The target is thioredoxin from Enterobacterales.

Target sequence: MSELKKYDENNFCEIERYSGVSVVRLYADWCAPCRQSDVFFREFARQLPEDIRTGVVNVILAPTLTWKYDIASIPVTLFFRQGQLVKRAYGPKSISELSRDLMGAKDQQAYH

Starting nanobody sequence: QVQLVESGGGLVQAGGSLRLSCAASGRTSSILTMGWFRQAPGKEREIVGAILLVSDSTYYADSVRGRVTISRDYAQNTVYLQMNSLKPEDTAVYYCAALVAEDGPDGGGQRLKDYWGQGTQVTVSS

The two are predicted to dock like this:
């Protein structure tokens, strides 16, 4: 599908309950760096295996998630593993940068 | 900087109503969202609801949906929480919060900061 799944307070539990890896981008429509980098996140997500969940959150429509996850700026890409936030990647990102961040998040099996 | 001051708390009988107010001052033009949280003794702080200032769209937590309404006074930078059909489990300290866009985009992103009021006590007697 050409549209990424949209998460908000009502369905974000799907990310928090998922036992695999999830990658979620937080943005706002008025945010110029968000608009400029949107295409890169969409293409990155399109390339991912089906067992990696992907989606987006419009922080204007879901402000409580910014408070819950202590978000300092947007855009930000959140990487979840086994329902736990393992990385916040702040700023507009290229596909290669996102791929590197994903590899790091997958490798944090037993952080100790 | 943004300062938030809550008022309107107090003691009320079950089934009653209260209206809380949150007055914002300082750099209020940068506020994106204002919301209400509450914390009962021995419990974690939880969201009650929020209002997006650009559109007046509102969100309400399931525990209060249908019993609360968030509104704003555009002239006074004030957000209200109208609570009806109050129950003893609504007893808590209620906090106002604001999500603020700080500085414009710098090419690396848009910064966000949250501000909190001091809280106002609501007590609902059975």
């Amino acid at each position: 599908m050409s549209e990424l799944k949209k998460y908000d307070e009502n369905n974000f539990c799907e990310i928090e309950r998922y036992s695999g890896v999830s990658v979620v981008r937080l943005y706002a429509d008025w945010c110029a760096p968000c608009r400029q980098s949107d295409v890169f996140f969409r293409e990155f997500a399109r390339q991912l295996p089906e067992d990696i969940r992907t989606g987006v959150v419009n922080v204007i429509l879901a402000p409580t998630l910014t408070w819950k996850y202590d978000i300092a700026s947007i855009p930000v890409t959140l990487f979840f593993r086994q329902g736990q936030l393992v990385k916040r990647a702040y700023g507009p990102k290229s596909i290669s940068e996102l791929s590197r961040d994903l590899m790091g998040a997958k490798d944090q099996q037993a952080y100790h | 900087q943004v300062q938030l001051v809550e008022s309107g708390g107090g003691l009320v009988q079950a089934g009653g109503s209260l209206r809380l107010s949150c007055a914002a001052s300082g750099r209020t033009s940068s506020i994106l969202t204002m919301g209400w949280f509450r914390q009962a003794p021995g419990k974690e702080r939880e969201i009650v609801g929020a209002i997006l200032l650009v559109s007046d769209s509102t969100y309400y937590a399931d525990s209060v949906r249908g019993r609360v309404t968030i509104s704003r006074d555009y002239a006074q930078n004030t957000v209200y929480l109208q609570m009806n059909s109050l129950k003893p489990e609504d007893t808590a300290v209620y906090y106002c919060a604001a999500l603020v866009a700080e500085d414009g985009p710098d090419g690396g992103g848009q910064r966000l900061k949250d501000y909190w009021g001091q809280g106002t006590q609501v007590t609902v007697s059975s």

All structures and binding effects described here are computed, and none has been tested by experiment.

## Variant 1: positions 110 and 114

What do Gln110→Val and Asp114→Trp do in the binder's CDR3 loop? Predicted affinity rises, and this variant becomes the parent sequence. Val110 keeps glutamine's contacts with target Trp30, Cys31 and Ile74, including the backbone hydrogen bond to Ile74. Trp114 still lies against target Trp67, but the negative charge near target Asp70 is gone. Either a better hydrophobic match or less repulsion could explain the gain.

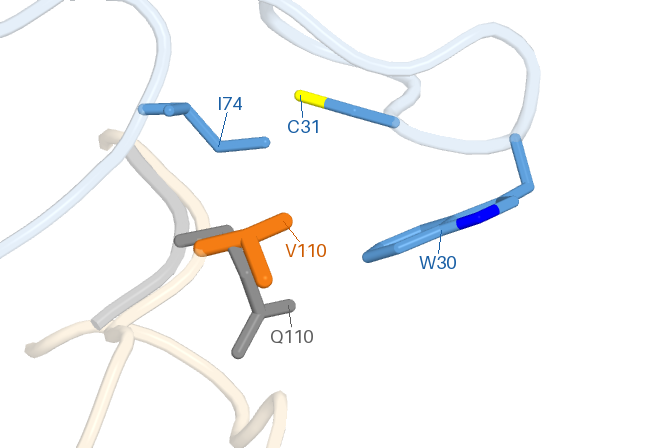
Gln110→Val is shown beside target Trp30, Cys31 and Ile74, with the old side chain gray, the new one orange and target residues blue. The close-ups each come from a single predicted structure, whose polar contacts are dashed; the text goes by what most predictions agree on, which may be fewer bonds.

## Variant 2: positions 108 and 112

How does CDR3 respond to Gly108→Asn and Leu112→Phe? The pair is computed to be unfavorable and is dropped. Asn108, like glycine, only grazes the target. Phe112 retains the contact with target Thr66 and the backbone hydrogen bond to Ala72, and also reaches Val59 and Ile74. These added contacts do not explain the loss, though the ring may fit awkwardly.

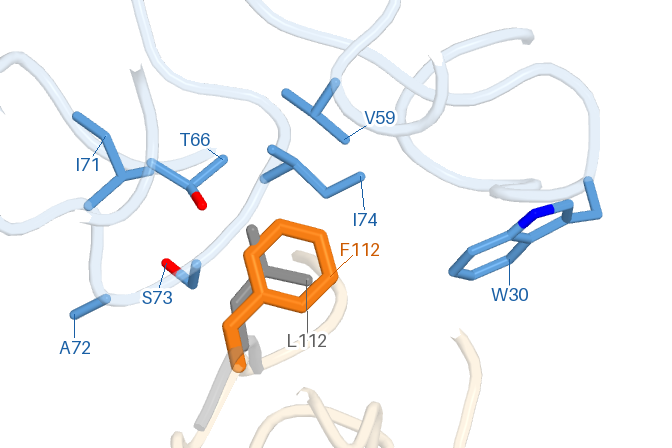
Leu112→Phe is shown with target residues including Val59, Thr66, Ala72 and Ile74.

## Variant 3: positions 107 and 109

What if two CDR3 glycines gain side chains through Gly107→Lys and Gly109→Val? The change is predicted to be neutral, so the parent sequence stays. Lys107 loses a faint contact with target Pro33, while Val109 trades several glancing contacts for packing against target Ser73. Neither glycine appears essential.

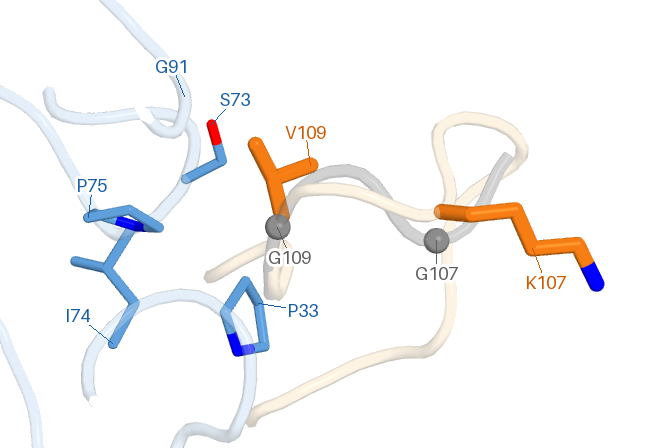
Gly107→Lys and Gly109→Val are shown with target Pro33, Ser73, Ile74, Pro75 and Gly91.

## Variant 4: positions 59 and 114

What follows from Tyr59→Glu in CDR2 and Trp114→Tyr in CDR3? Predicted affinity falls, and neither edit is kept. Glu59 touches target Leu61 in place of Glu9 and Thr64. Tyr114 leaves target Trp67 for Pro63, Thr66 and a hydrogen bond to the Val59 backbone, while binder residues 52, 99 and 112 lose contacts. Repulsion from target Glu9 may contribute to this rearrangement.

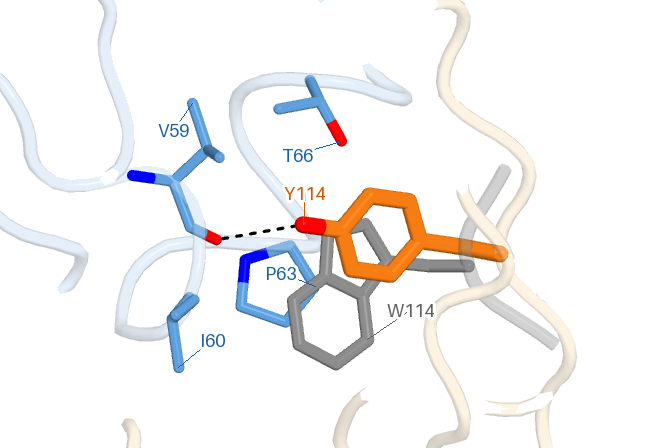
Trp114→Tyr is shown near target Val59, Ile60, Pro63 and Thr66, with the old binder overlaid on the new pose.

## Variant 5: positions 52 and 112

How do Leu52→Ile in CDR2 and Leu112→Tyr in CDR3 fare? They are predicted to diminish binding sharply and are discarded. In the parent sequence, Leu52 meets target Ile60, Leu61 and Pro63, while Leu112 meets target Thr66 and Ala72. The variant cannot be placed reliably on the target, so its contacts are unknown. Poor accommodation of a ring at 112 is one possible cause.

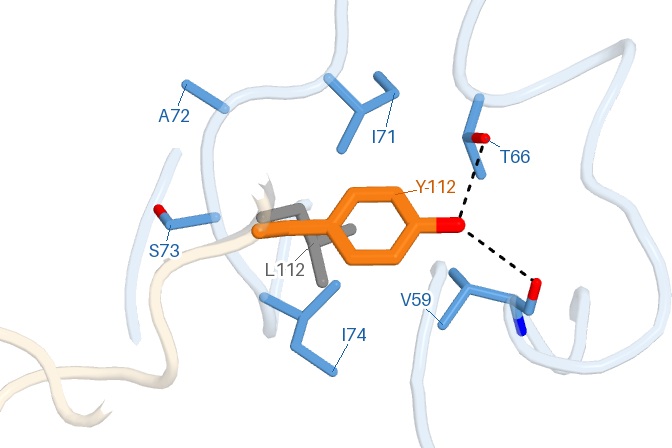
Leu112→Tyr is shown with target residues including Thr66, Ile71 and Ala72.

## Variant 6: positions 108 and 114

What is the effect of Gly108→Asp and Trp114→Thr in CDR3? Together they are predicted to boost binding, and both enter the parent sequence. Asp108 stays at the fringe of the interface. Thr114 keeps the packing against target Trp67 and adds a hydrogen bond to it, while binder Thr33, Ile47 and Leu99 gain contact with the same residue. A small polar side chain may let these neighbors close around the ring.

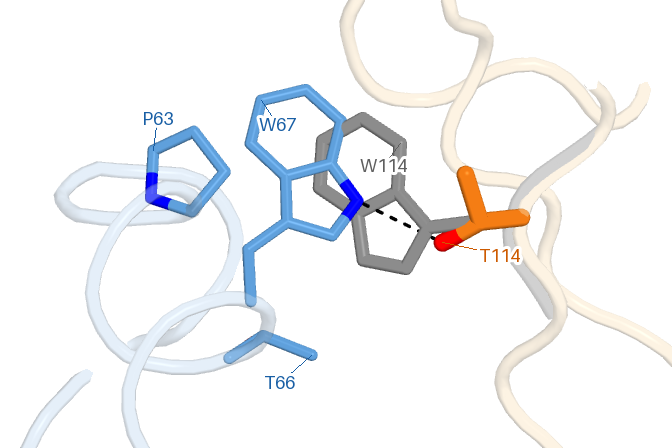
Trp114→Thr is shown with target Pro63, Thr66 and Trp67.

## Variant 7: positions 54 and 112

What happens with Val54→Leu in CDR2 and Leu112→Ser in CDR3? The pair is predicted to be strongly deleterious, leaving the parent sequence unchanged. Val54 had rested on target Ile60 and Leu112 on target Thr66, but the variant yields no trustworthy pose for comparison. Serine may offer too little hydrophobic surface, or the larger residue at 54 may crowd its site.

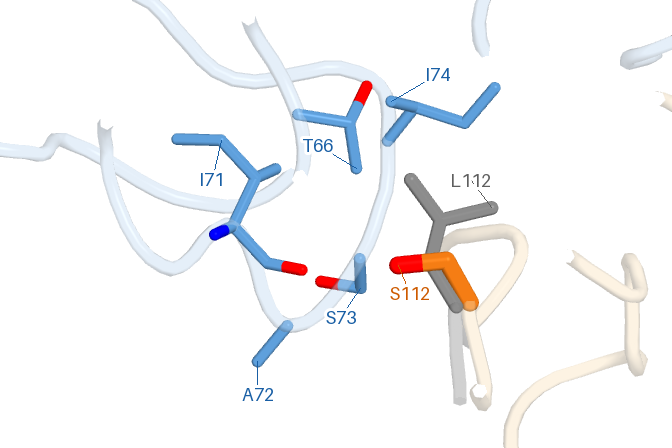
Leu112→Ser is shown with target Thr66 and Ile71 through Ile74.

## Variant 8: positions 99 and 114

Where do Leu99→Arg and Thr114→Ile, both in CDR3, take the design? Predicted affinity falls, so they are set aside. Arg99 forms hydrogen bonds with target Thr66 and the Ile71 backbone but gives up leucine's contacts with Pro63 and Trp67. Ile114 loses the hydrogen bond to target Trp67, and binder Thr33 and Leu52 also lose contacts. The new polar bonds apparently do not repay these losses.

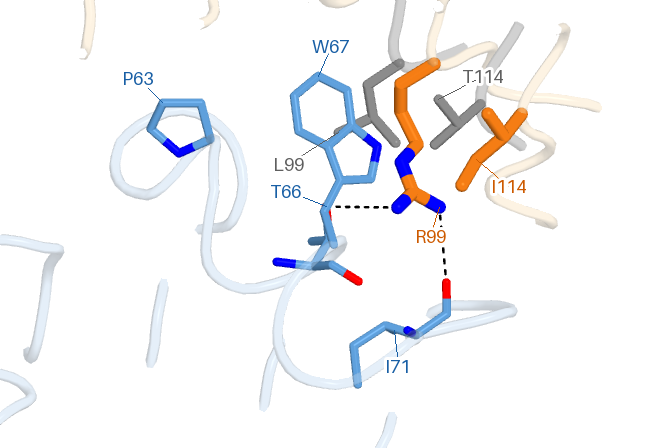
Leu99→Arg and Thr114→Ile are shown with target Pro63, Thr66, Trp67 and Ile71.

## Variant 9: positions 59 and 110

What comes of Tyr59→Leu in CDR2 with Val110→Arg in CDR3? The combination is predicted to be harmful and is not retained. Leu59 still reaches target Glu9 but misses Thr64. Arg110 keeps target Trp30, Cys31 and the backbone bond to Ile74, yet no longer packs against Ile74. Either loss could account for the result.

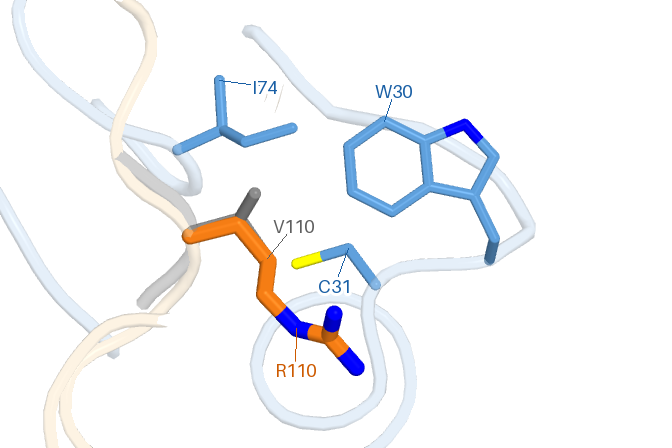
Val110→Arg is shown with target Trp30, Cys31 and Ile74.

## Variant 10: positions 30 and 52

How does the binder take Ser30→Gly in CDR1 and Leu52→Ile in CDR2? The pair is computed to be favorable and joins the parent sequence. Position 30 has no lasting target contact before or after, and Ile52 touches target Leu61 and Pro63 as leucine did, so the contacts leave the gain unexplained. The tolerance for Ile52 here suggests that Tyr112 was the main liability in variant 5.

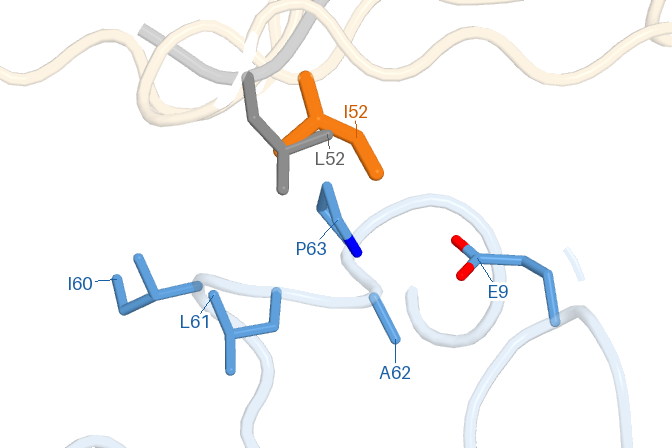
Leu52→Ile is shown with target Glu9 and Ile60 through Pro63.

## Variant 11: positions 99 and 111

What do Leu99→Met and Arg111→Lys do in CDR3? They are predicted to diminish binding, and the parent sequence stands. Met99 holds on to target Trp67 but loses Pro63 and Thr66. Lys111, like arginine, merely brushes target Ala72 and Ser73. The likelier cause is at 99, where branched leucine may fill the space better than flexible methionine.

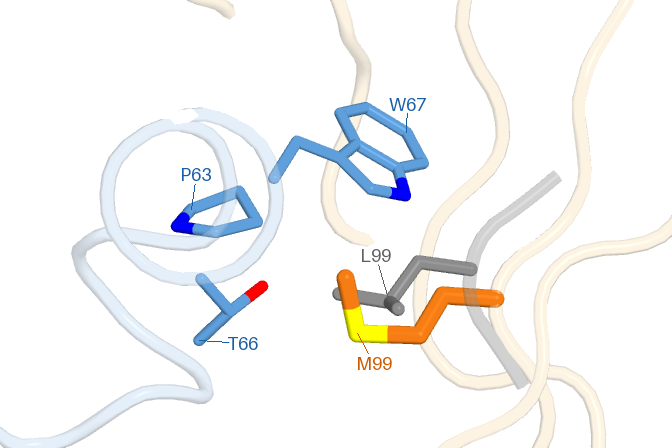
Leu99→Met is shown with target Pro63, Thr66 and Trp67.

## Variant 12: positions 33 and 34

What about the neighboring CDR1 edits Thr33→Ala and Met34→Ile? They are predicted to be beneficial and are carried forward. Ala33 preserves contact with target Pro63 and Trp67, and position 34 still only skims Trp67. Binder Ala97 and Thr114 stop packing against that ring, and Leu99 leaves target Thr66. The contacts therefore offer no clear reason for the gain.

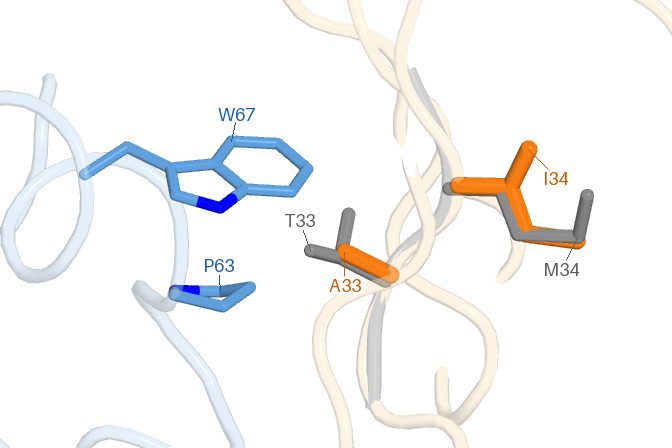
Thr33→Ala and Met34→Ile are shown with target Pro63 and Trp67.

## Variant 13: positions 108 and 114

How do Asp108→Phe and Thr114→Asn play out in CDR3? They are computed to be unfavorable, and both are dropped. Phe108 settles against target Tyr90 and Gly91, where aspartate made little contact, and Asn114 preserves the hydrogen bond to target Trp67. Binder Ile47 and Ala50 gain contacts too. Nothing here explains the decline, a reminder that more contact need not mean higher predicted affinity.

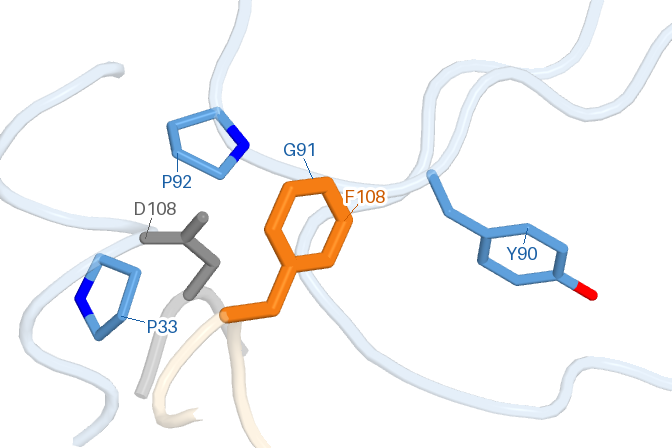
Asp108→Phe is shown with target Pro33, Tyr90, Gly91 and Pro92.

## Variant 14: positions 34 and 111

What results from Ile34→Lys in CDR1 and Arg111→Lys in CDR3? The pair is predicted to be harmless but offers no advantage, so it is not adopted. Both positions remain marginal, 34 near target Trp67 and 111 near target Ala72 and Ser73, while binder Ala97 and Thr114 regain packing against Trp67. The tolerance for Lys111 points toward Met99 as the problem in variant 11.

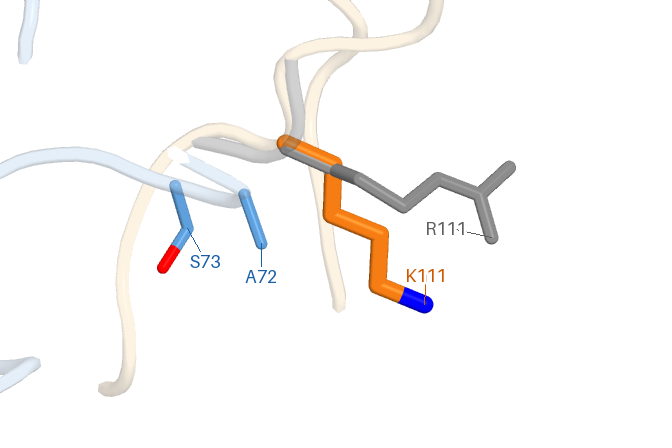
Arg111→Lys is shown with target Ala72 and Ser73.

## Variant 15: positions 112 and 114

What if CDR3 carries Leu112→Ile and Thr114→Pro? Predicted affinity falls steeply, and the parent sequence is retained. Ile112 keeps the backbone bond to target Ala72, but its packing shifts from Thr66 and Ile71 to Ser73 and Ile74. Pro114 loses the hydrogen bond to target Trp67 and hardly reaches it. Both changes may matter, and proline could also distort the loop.

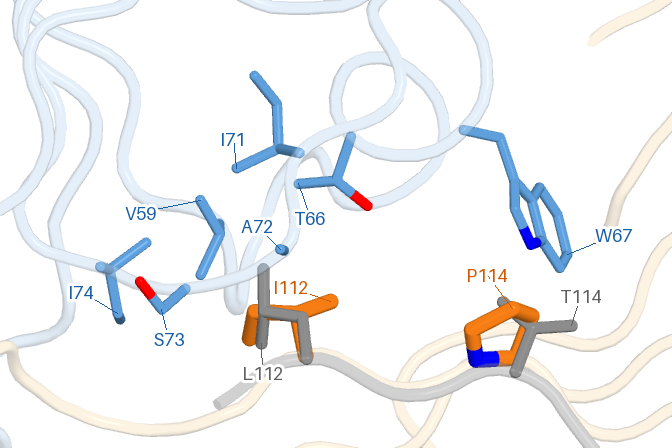
Leu112→Ile and Thr114→Pro are shown with target residues including Thr66, Trp67, Ile71 and Ile74.

## Variant 16: positions 32 and 114

How do Leu32→Val in CDR1 and Thr114→Leu in CDR3 compare with the parent sequence? They are predicted to be very harmful and are rejected. Val32 still touches target Ile60, which gains binder Ile52 as a partner and loses Val54. Leu114 replaces the hydrogen bond to target Trp67 with nonpolar contact. That lost bond may contribute, but the contacts do not clearly explain so large a drop.

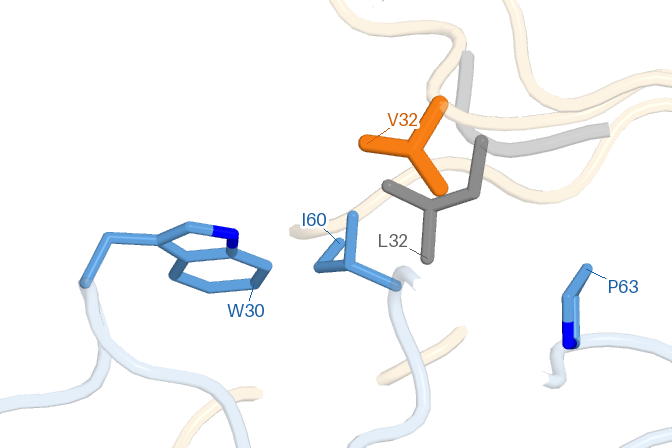
Leu32→Val is shown with target Trp30, Ile60 and Pro63.

## What the predictions favor

Variant 12 is the best design overall, with predicted binding far better than that of the starting nanobody. It carries Ser30→Gly, Thr33→Ala, Met34→Ile, Leu52→Ile, Gly108→Asp, Gln110→Val and Asp114→Thr, and its interface is modeled with confidence.

Final sequence: QVQLVESGGGLVQAGGSLRLSCAASGRTSGILAIGWFRQAPGKEREIVGAIILVSDSTYYADSVRGRVTISRDYAQNTVYLQMNSLKPEDTAVYYCAALVAEDGPDGDGVRLKTYWGQGTQVTVSS

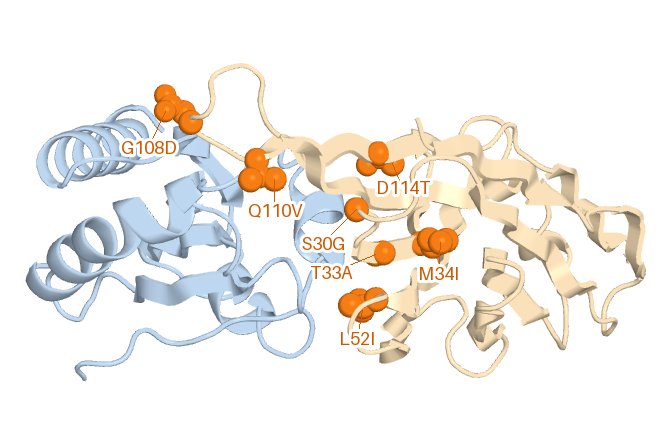
The final complex is shown with the target pale blue, the binder pale orange and side chains that differ from the start as orange spheres.

The predictions favor a largely hydrophobic cradle around target Trp67 and Pro63, built from binder Ala33, Ile52 and Leu99 with framework Phe37 and Ile47. Beside it they prefer a small polar threonine at 114, which hydrogen-bonds to Trp67. Binder Leu32 and Val54 cover target Ile60, and the aromatic Tyr59 spans target Glu9 and Thr64.

CDR3 supplies a second anchor through backbone hydrogen bonds from Val110 to target Ile74 and from Leu112 to target Ala72. Aliphatic side chains are favored here, with valine against target Trp30, Cys31 and Ile74, and leucine against target Thr66 and Ile71. Binder positions 34, 107, 109 and 111 appear more permissive.

Because the edits came in pairs, preferences at single positions remain inferences. The predictions argue most consistently against replacing binder Leu112, and also against replacing Leu99 or Tyr59, putting arginine at 110, or exchanging Thr114 for a nonpolar residue.